Interviewer: What is the target, and where does the binder sit on it?

Designer: It is a leptin-like protein from Syngnathidae, the seahorse and pipefish family, possibly just one domain. The site combines a proline-containing loop with neighbouring, partly hydrophobic helical surfaces. All structures and outcomes here are computed, not measured.

Interviewer: The target sequence is: MDCITLAILVSVSQVWGAVTAAPMSVEVIRMKATVEGKSKQLVARLNKIQVPPGMTLAPPADRLDGLSSVVTLLDGYDKLISDSLNVSQVKAEISWLKSYLGQWKKGRCGEAKANRTSTAGGALQRLQSQQSYVLTVGIEALVRVKDILTRMLQNMEHLDKC

The starting minibinder, our first reference, is: MSKERREEIERSLRRLHVSEEMYRKYPFLNEARKELPYPTSPEDARTAKEKFLKVFEKYEKLPLSEKEKKAFLQFMIVNSHAAYLYSLLEEQ

Co-folded model of the target and the binder:
Amino acid sequence: MDCITLAILVSVSQVWGAVTAAPMSVEVIRMKATVEGKSKQLVARLNKIQVPPGMTLAPPADRLDGLSSVVTLLDGYDKLISDSLNVSQVKAEISWLKSYLGQWKKGRCGEAKANRTSTAGGALQRLQSQQSYVLTVGIEALVRVKDILTRMLQNMEHLDKC
Amino acid sequence: MSKERREEIERSLRRLHVSEEMYRKYPFLNEARKELPYPTSPEDARTAKEKFLKVFEKYEKLPLSEKEKKAFLQFMIVNSHAAYLYSLLEEQ
Repeated sequence: MDCITLAILVSVSQVWGAVTAAPMSVEVIRMKATVEGKSKQLVARLNKIQVPPGMTLAPPADRLDGLSSVVTLLDGYDKLISDSLNVSQVKAEISWLKSYLGQWKKGRCGEAKANRTSTAGGALQRLQSQQSYVLTVGIEALVRVKDILTRMLQNMEHLDKC
Repeated sequence: MSKERREEIERSLRRLHVSEEMYRKYPFLNEARKELPYPTSPEDARTAKEKFLKVFEKYEKLPLSEKEKKAFLQFMIVNSHAAYLYSLLEEQ
């Protein structure tokens, strides 16, 4: 990049405003496109799961606050989804998203995991305490994964921070 | 627990069911519900919870079609959730 090109990029960044200090990288754009595509596919698959009448309670909303919270929630809910529910493709897709976002978290956020313990944990931890109700917990976990992905798809900026 | 939360749980228990059409379409479920009756009390729910694994393992071994497996899973989910809801009511 020559000096004239660099000067133009710096000028545009400063005119755009203080909120945008640097342009989004091509790799971040590709990551979001990948996550968007995989998440849409997974949500479509989750929508096909039949939930018995009367099963819906007003579930607590999980707090989405960056890559750490999304990875923690996907990992926690995946572990609660029993193989007895016969949803192996759903679990494979959740695991893939968790691993993909986990790699991005490590690359962008370093080892900040210790500073974010329990940030996403309240609703997840309460469901984990009920693991003896394996099928209920698994269905609730599937519903919560769908909610998380839907809300992430509505606001991909959750992936911009740690 | 708030009064509103208790009422929500009680409404869910009243609505939670396997349809009678399901029992007509999949007659084997009538035998399953004899083994695992829908709980009507926290005590019934605790008794049902102790049977879930045995009932699940019994029917998992049967040569059920894919549609029958889904129907059985729906039946088991309803019973698991009812037991869970009664556990919430007990905790107050």

How do they meet?

Designer: The binder's fifth helix lies across target P52, M55, L85 and the Q130 to I139 stretch. Its first helix meets target L57 and A58, and its fourth reaches S84, S132 and Y133.

Interviewer: Is the effect of binder substitution S12T on affinity positive, negative or null?

Designer: Negative, as predicted. S12, in the first helix, grazes target G54, T56 and L57. The mutant has no reliable modelled pose, so the cause is unclear, though a branched side chain may fit poorly there.

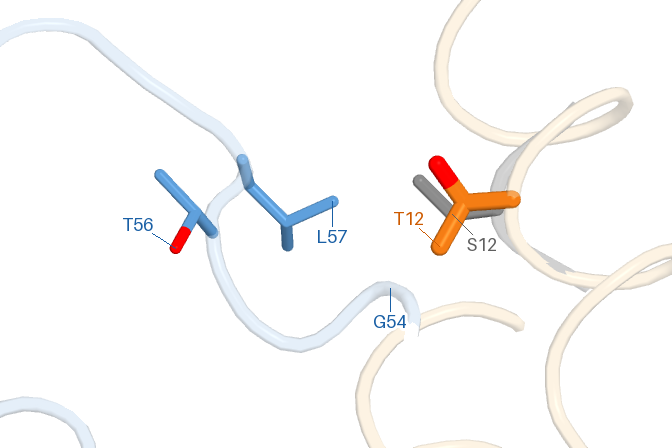
S12T beside target G54, T56 and L57, with the old side chain gray, the new one orange and target residues blue. The close-ups each come from a single predicted structure, whose polar contacts are dashed; some don't hold up in repeat predictions, and the text doesn't count them.

Interviewer: How would Y84M change the interaction?

Designer: It would weaken it, by prediction. Methionine keeps this fifth-helix tyrosine's partners, target Q130, Y133 and T136, but binder I77 loses target L85. A flexible chain may cover that patch less well than a flat ring.

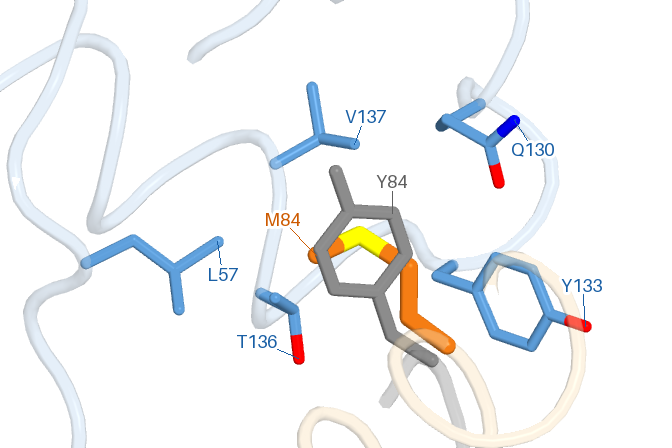
Y84M with target L57, Q130, Y133 and T136.

Interviewer: Is the Q74V mutant a stronger binder or a weaker one?

Designer: Neither; it is predicted to bind equivalently. Q74, on the fifth helix, hydrogen-bonds to the backbone of target Q50, whereas valine only brushes P52. New contacts elsewhere, including binder F52 with target L135, may compensate.

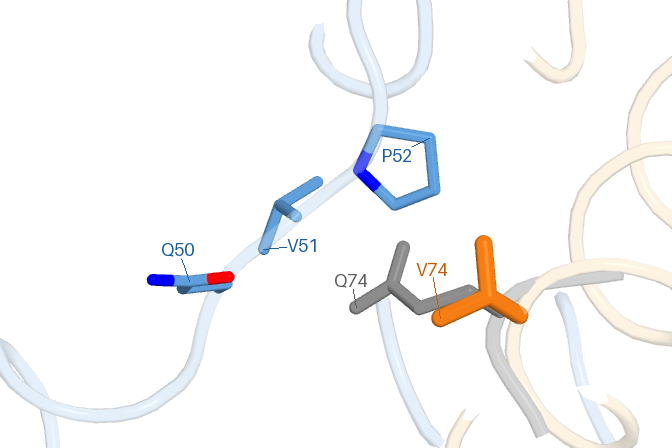
Q74V with target Q50, V51 and P52.

Interviewer: Does F56W make the binder stickier?

Designer: Yes, much stickier in the prediction, and it becomes the reference. Both rings rest against target S84 from the fourth helix. Binder F52 gains target L135, and binder H81 gains a hydrogen bond to T136. The larger indole may settle the helices better, though these contacts hardly explain so large a gain.

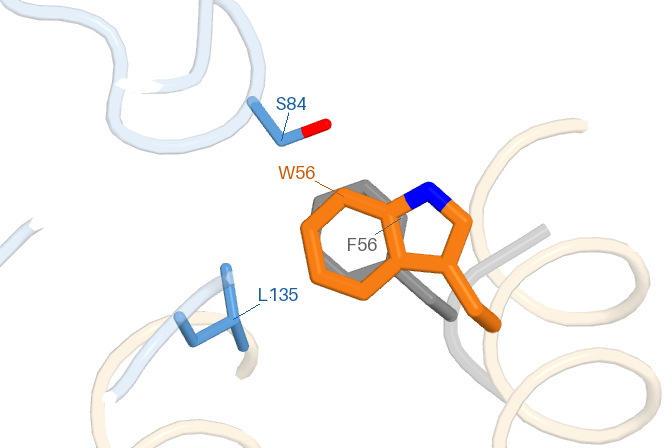
F56W with target S84 and L135.

Interviewer: Tighter or looser after K49E?

Designer: Looser, computationally. K49, on the fourth helix, hydrogen-bonds to target S132 and lies along Y133. Glutamate, shorter and oppositely charged, keeps no lasting contact, probably lacking lysine's reach and hydrogen-bond donor.

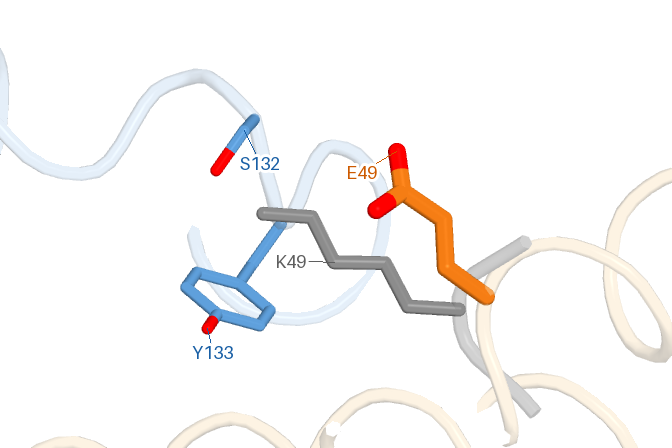
K49E with target S132 and Y133.

Interviewer: What effect does Q74R+A83E have on affinity?

Designer: A null one, as modelled. In this reference Q74 touches target P52, and so does arginine. Position 83, also on the fifth helix, stays against target Y133. Binder K49 loses its bond to S132 with little apparent net cost.

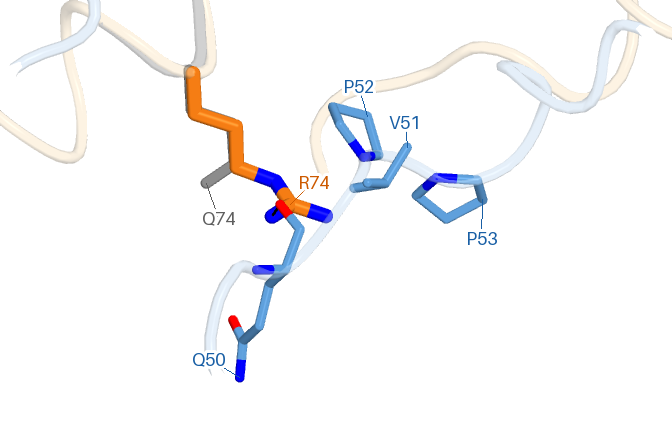
Q74R with target Q50, V51, P52 and P53.

Interviewer: What would S12E+V78L do to the interaction?

Designer: Greatly weaken it, the prediction says. E12 gains a hydrogen bond to target T56, and L78 keeps valine's contact with P52. But binder L73 loses target L85, and H81 loses a bond to T136. The larger side chains may displace the fifth helix, though I can't separate their effects.

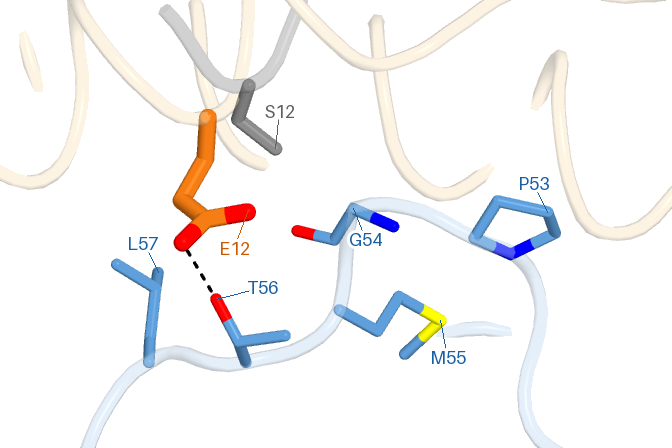
S12E with the target loop from P53 to L57.

Interviewer: Stronger or weaker with E8L+L16S?

Designer: Much weaker, by prediction. Position 8, in the first helix, touches target L57 either way. L16, in the following loop, leans on target M55, while serine only skims P53 and M55. Lost hydrophobic contact is plausible, but E8L may contribute.

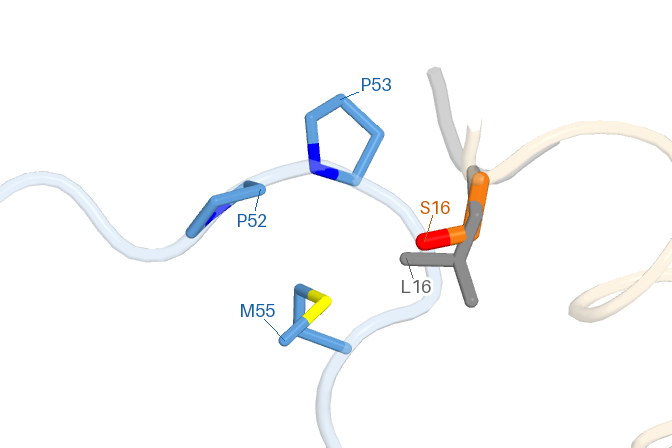
L16S with target P52, P53 and M55.

Interviewer: Does L16P+V78K make it stickier?

Designer: No, it is predicted to be far less sticky. Binder L16 and V78 meet target M55 and P52, but the mutant cannot be placed with confidence. Proline restricts the backbone, and lysine brings charge to a hydrophobic contact; either could be responsible.

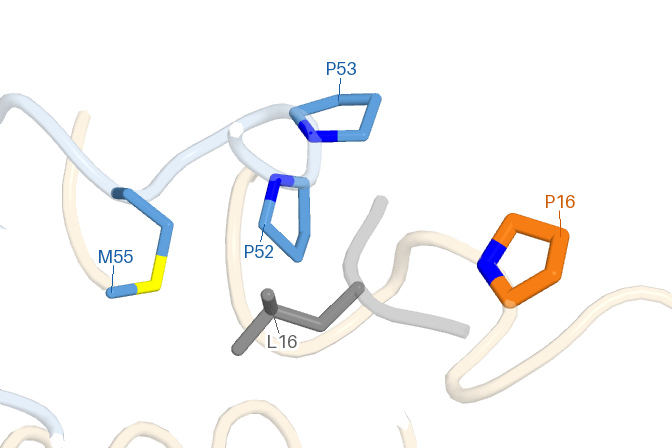
L16P, with the mutant laid onto the reference pose, beside target P52, P53 and M55.

Interviewer: Tighter or looser with R15N+L16V?

Designer: Far looser, as computed. Position 15, in the first helix, stays marginal near target P53. V16 keeps M55 and adds G54, yet binder H81 loses a bond to T136. These contacts explain little. Leucine's shape may matter, but each of these L16 substitutions comes with a second change.

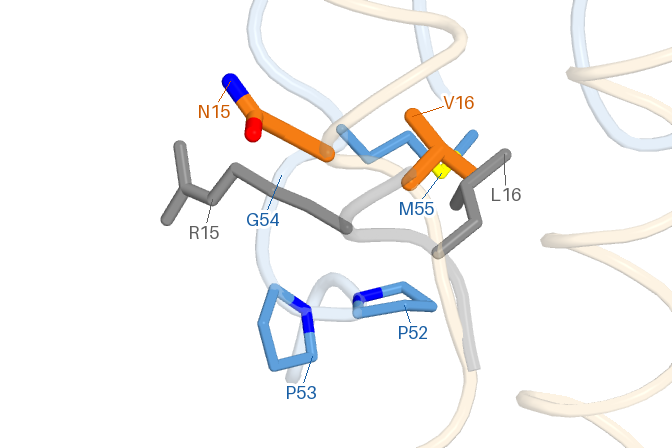
R15N+L16V with target P52, P53, G54 and M55.

Interviewer: Is the effect of Q74W+S80E positive, negative or null?

Designer: Positive, as predicted, so this is the new reference. W74 extends glutamine's P52 contact across target Q50 to P53. On the same helix, S80 hydrogen-bonds to target T136; E80 also bonds there, adds the backbone of V134 and L135, and lies against Y133 and L135. A carboxylate suits backbone NH groups, as a broad ring suits prolines, but neither substitution can take sole credit.

Elsewhere, binder W56 gains target L135 and S87 bonds to Y133, while the K49–S132 bond, the I77–L85 contact and H81's backbone bond to T136 disappear.

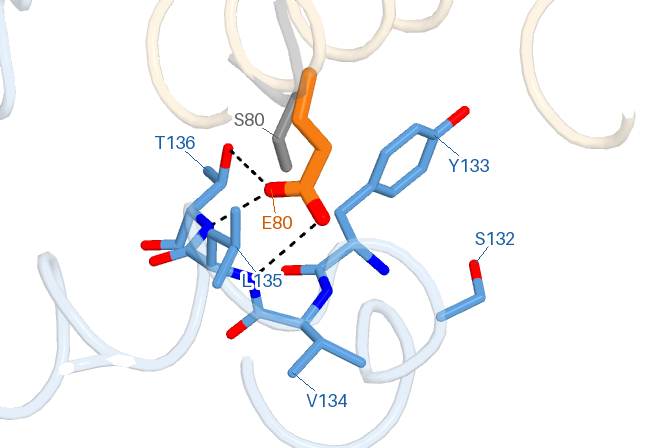
S80E with target S132 through T136.

Interviewer: How would S12A+W74F change the interaction?

Designer: It is expected to weaken it. S12 now hydrogen-bonds to target T56; alanine cannot, and touches G54 instead. F74 keeps only P52 from tryptophan's footprint. Either loss could outweigh binder E8's new contacts with target L57 and A58.

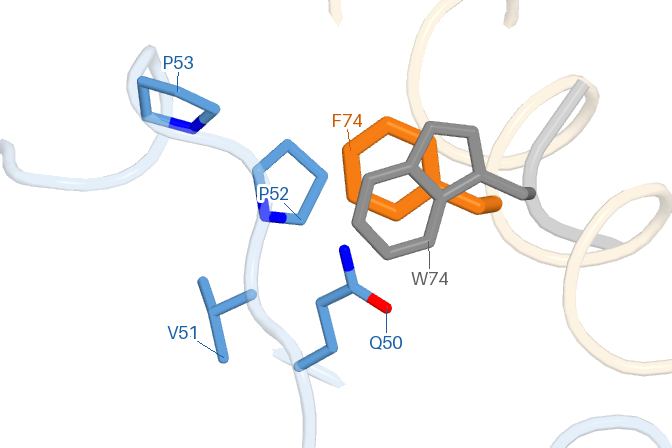
W74F with target Q50, V51, P52 and P53.

Interviewer: Is L73N a stronger binder or a weaker one?

Designer: A weaker one, by prediction. L73, on the fifth helix, nestles against target L85 and L135. Asparagine is similar in size but polar, and only grazes S84, L85 and N86. That leucine pair seems to want a hydrophobic partner.

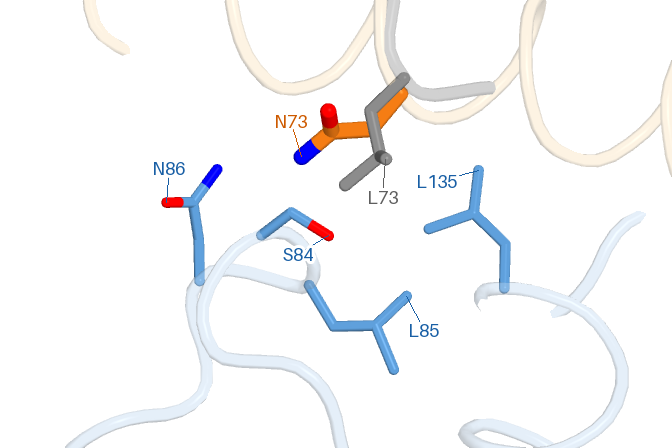
L73N with target S84, L85, N86 and L135.

Interviewer: Is R15H+L73S any stickier?

Designer: No, less sticky in the model. R15 rests on target G54, which histidine scarcely reaches, and S73 gives up both target leucines. Binder S12 and S87 also lose their bonds to target T56 and Y133.

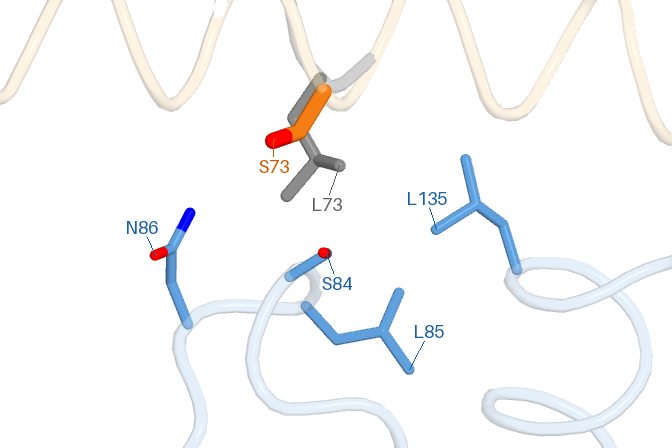
L73S, from the double mutant, with target S84, L85, N86 and L135.

Interviewer: Tighter or looser after L73S alone?

Designer: Looser, again as predicted, so R15H isn't needed for a loss. Serine only brushes target S84, and binder I77 regaining L85 doesn't make up for it. As with asparagine, missing hydrophobic contact is the likely cause.

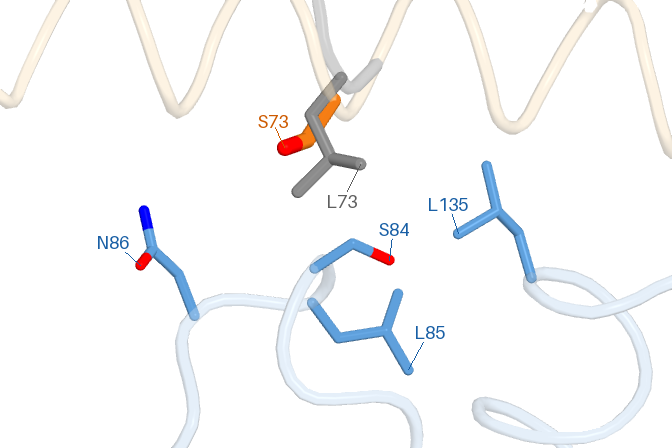
L73S alone with target S84, L85, N86 and L135.

Interviewer: What is the effect of S12H+Y84W on affinity?

Designer: Negative, in the prediction. H12 trades serine's bond to target T56 for one to its backbone. W84 keeps Y133 and T136, adds L57 and hydrogen-bonds to Q130. However, binder L16 loses target G54 and H81 loses its T136 bond, so the extra bulk may unsettle neighbours.

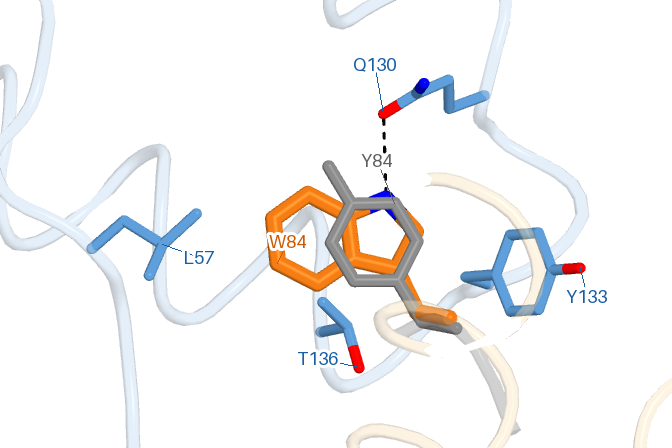
Y84W with target L57, Q130, Y133 and T136.

Interviewer: How would W74K+Y84F change the interaction?

Designer: The model says it would weaken it. K74 loses tryptophan's whole hold on target Q50 to P53, while F84 keeps tyrosine's partners. Binder K49 regains S132, but the S12–T56, L16–G54 and H81–T136 contacts go. I suspect the lost indole, though tyrosine's missing hydroxyl could matter too.

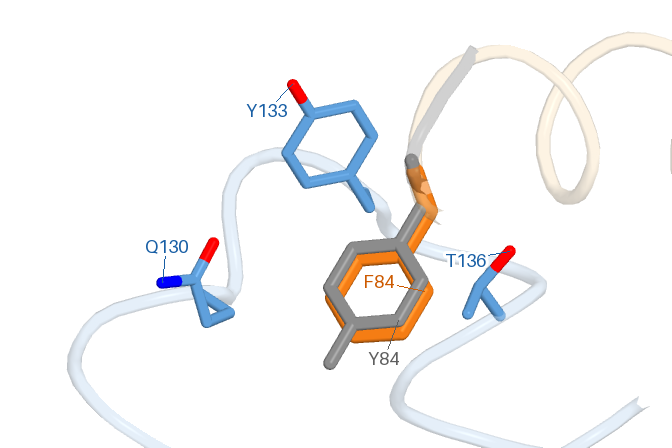
Y84F with target Q130, Y133 and T136.

Interviewer: Which design is best overall?

Designer: F56W+Q74W+S80E, predicted to bind far better than the start, with a confidently modelled interface. Its sequence is: MSKERREEIERSLRRLHVSEEMYRKYPFLNEARKELPYPTSPEDARTAKEKFLKVWEKYEKLPLSEKEKKAFLWFMIVNEHAAYLYSLLEEQ

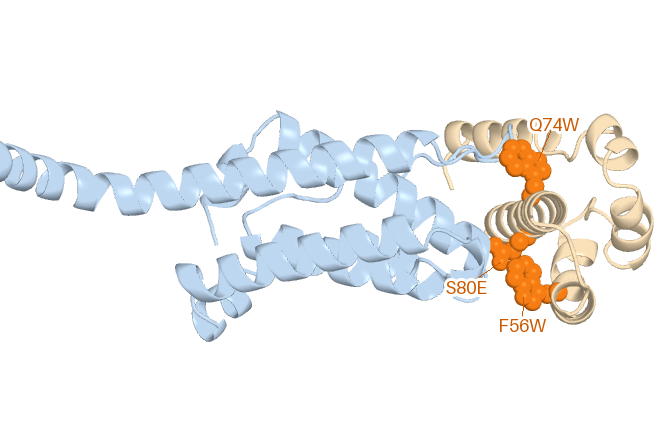
The final complex, target pale blue and binder pale orange, with the side chains at 56, 74 and 80 as orange spheres.

Interviewer: So what does this target want from a binder?

Designer: The predictions favor hydrophobic cover for target L85 and L135, shared among binder F52, W56 and L73, with W56 the clearest single gain. They favor W74 over the target's proline loop together with E80 accepting hydrogen bonds along V134 to T136. Binder I77, V78 and H81 fill the middle around target P52, M55 and T136, while Y84 lies against Q130 and Y133. Along target G54 to T56, they favor keeping a small serine at 12 and leucine at 16, though most of that evidence comes from double mutants.

They argue against polar residues at 73, threonine at 12, methionine at 84 and glutamate at 49. More tentatively, avoid enlarging or charging 78, or replacing W74 once it is paired with E80. A new hydrogen bond is no guarantee of better predicted binding when neighbouring contacts are lost.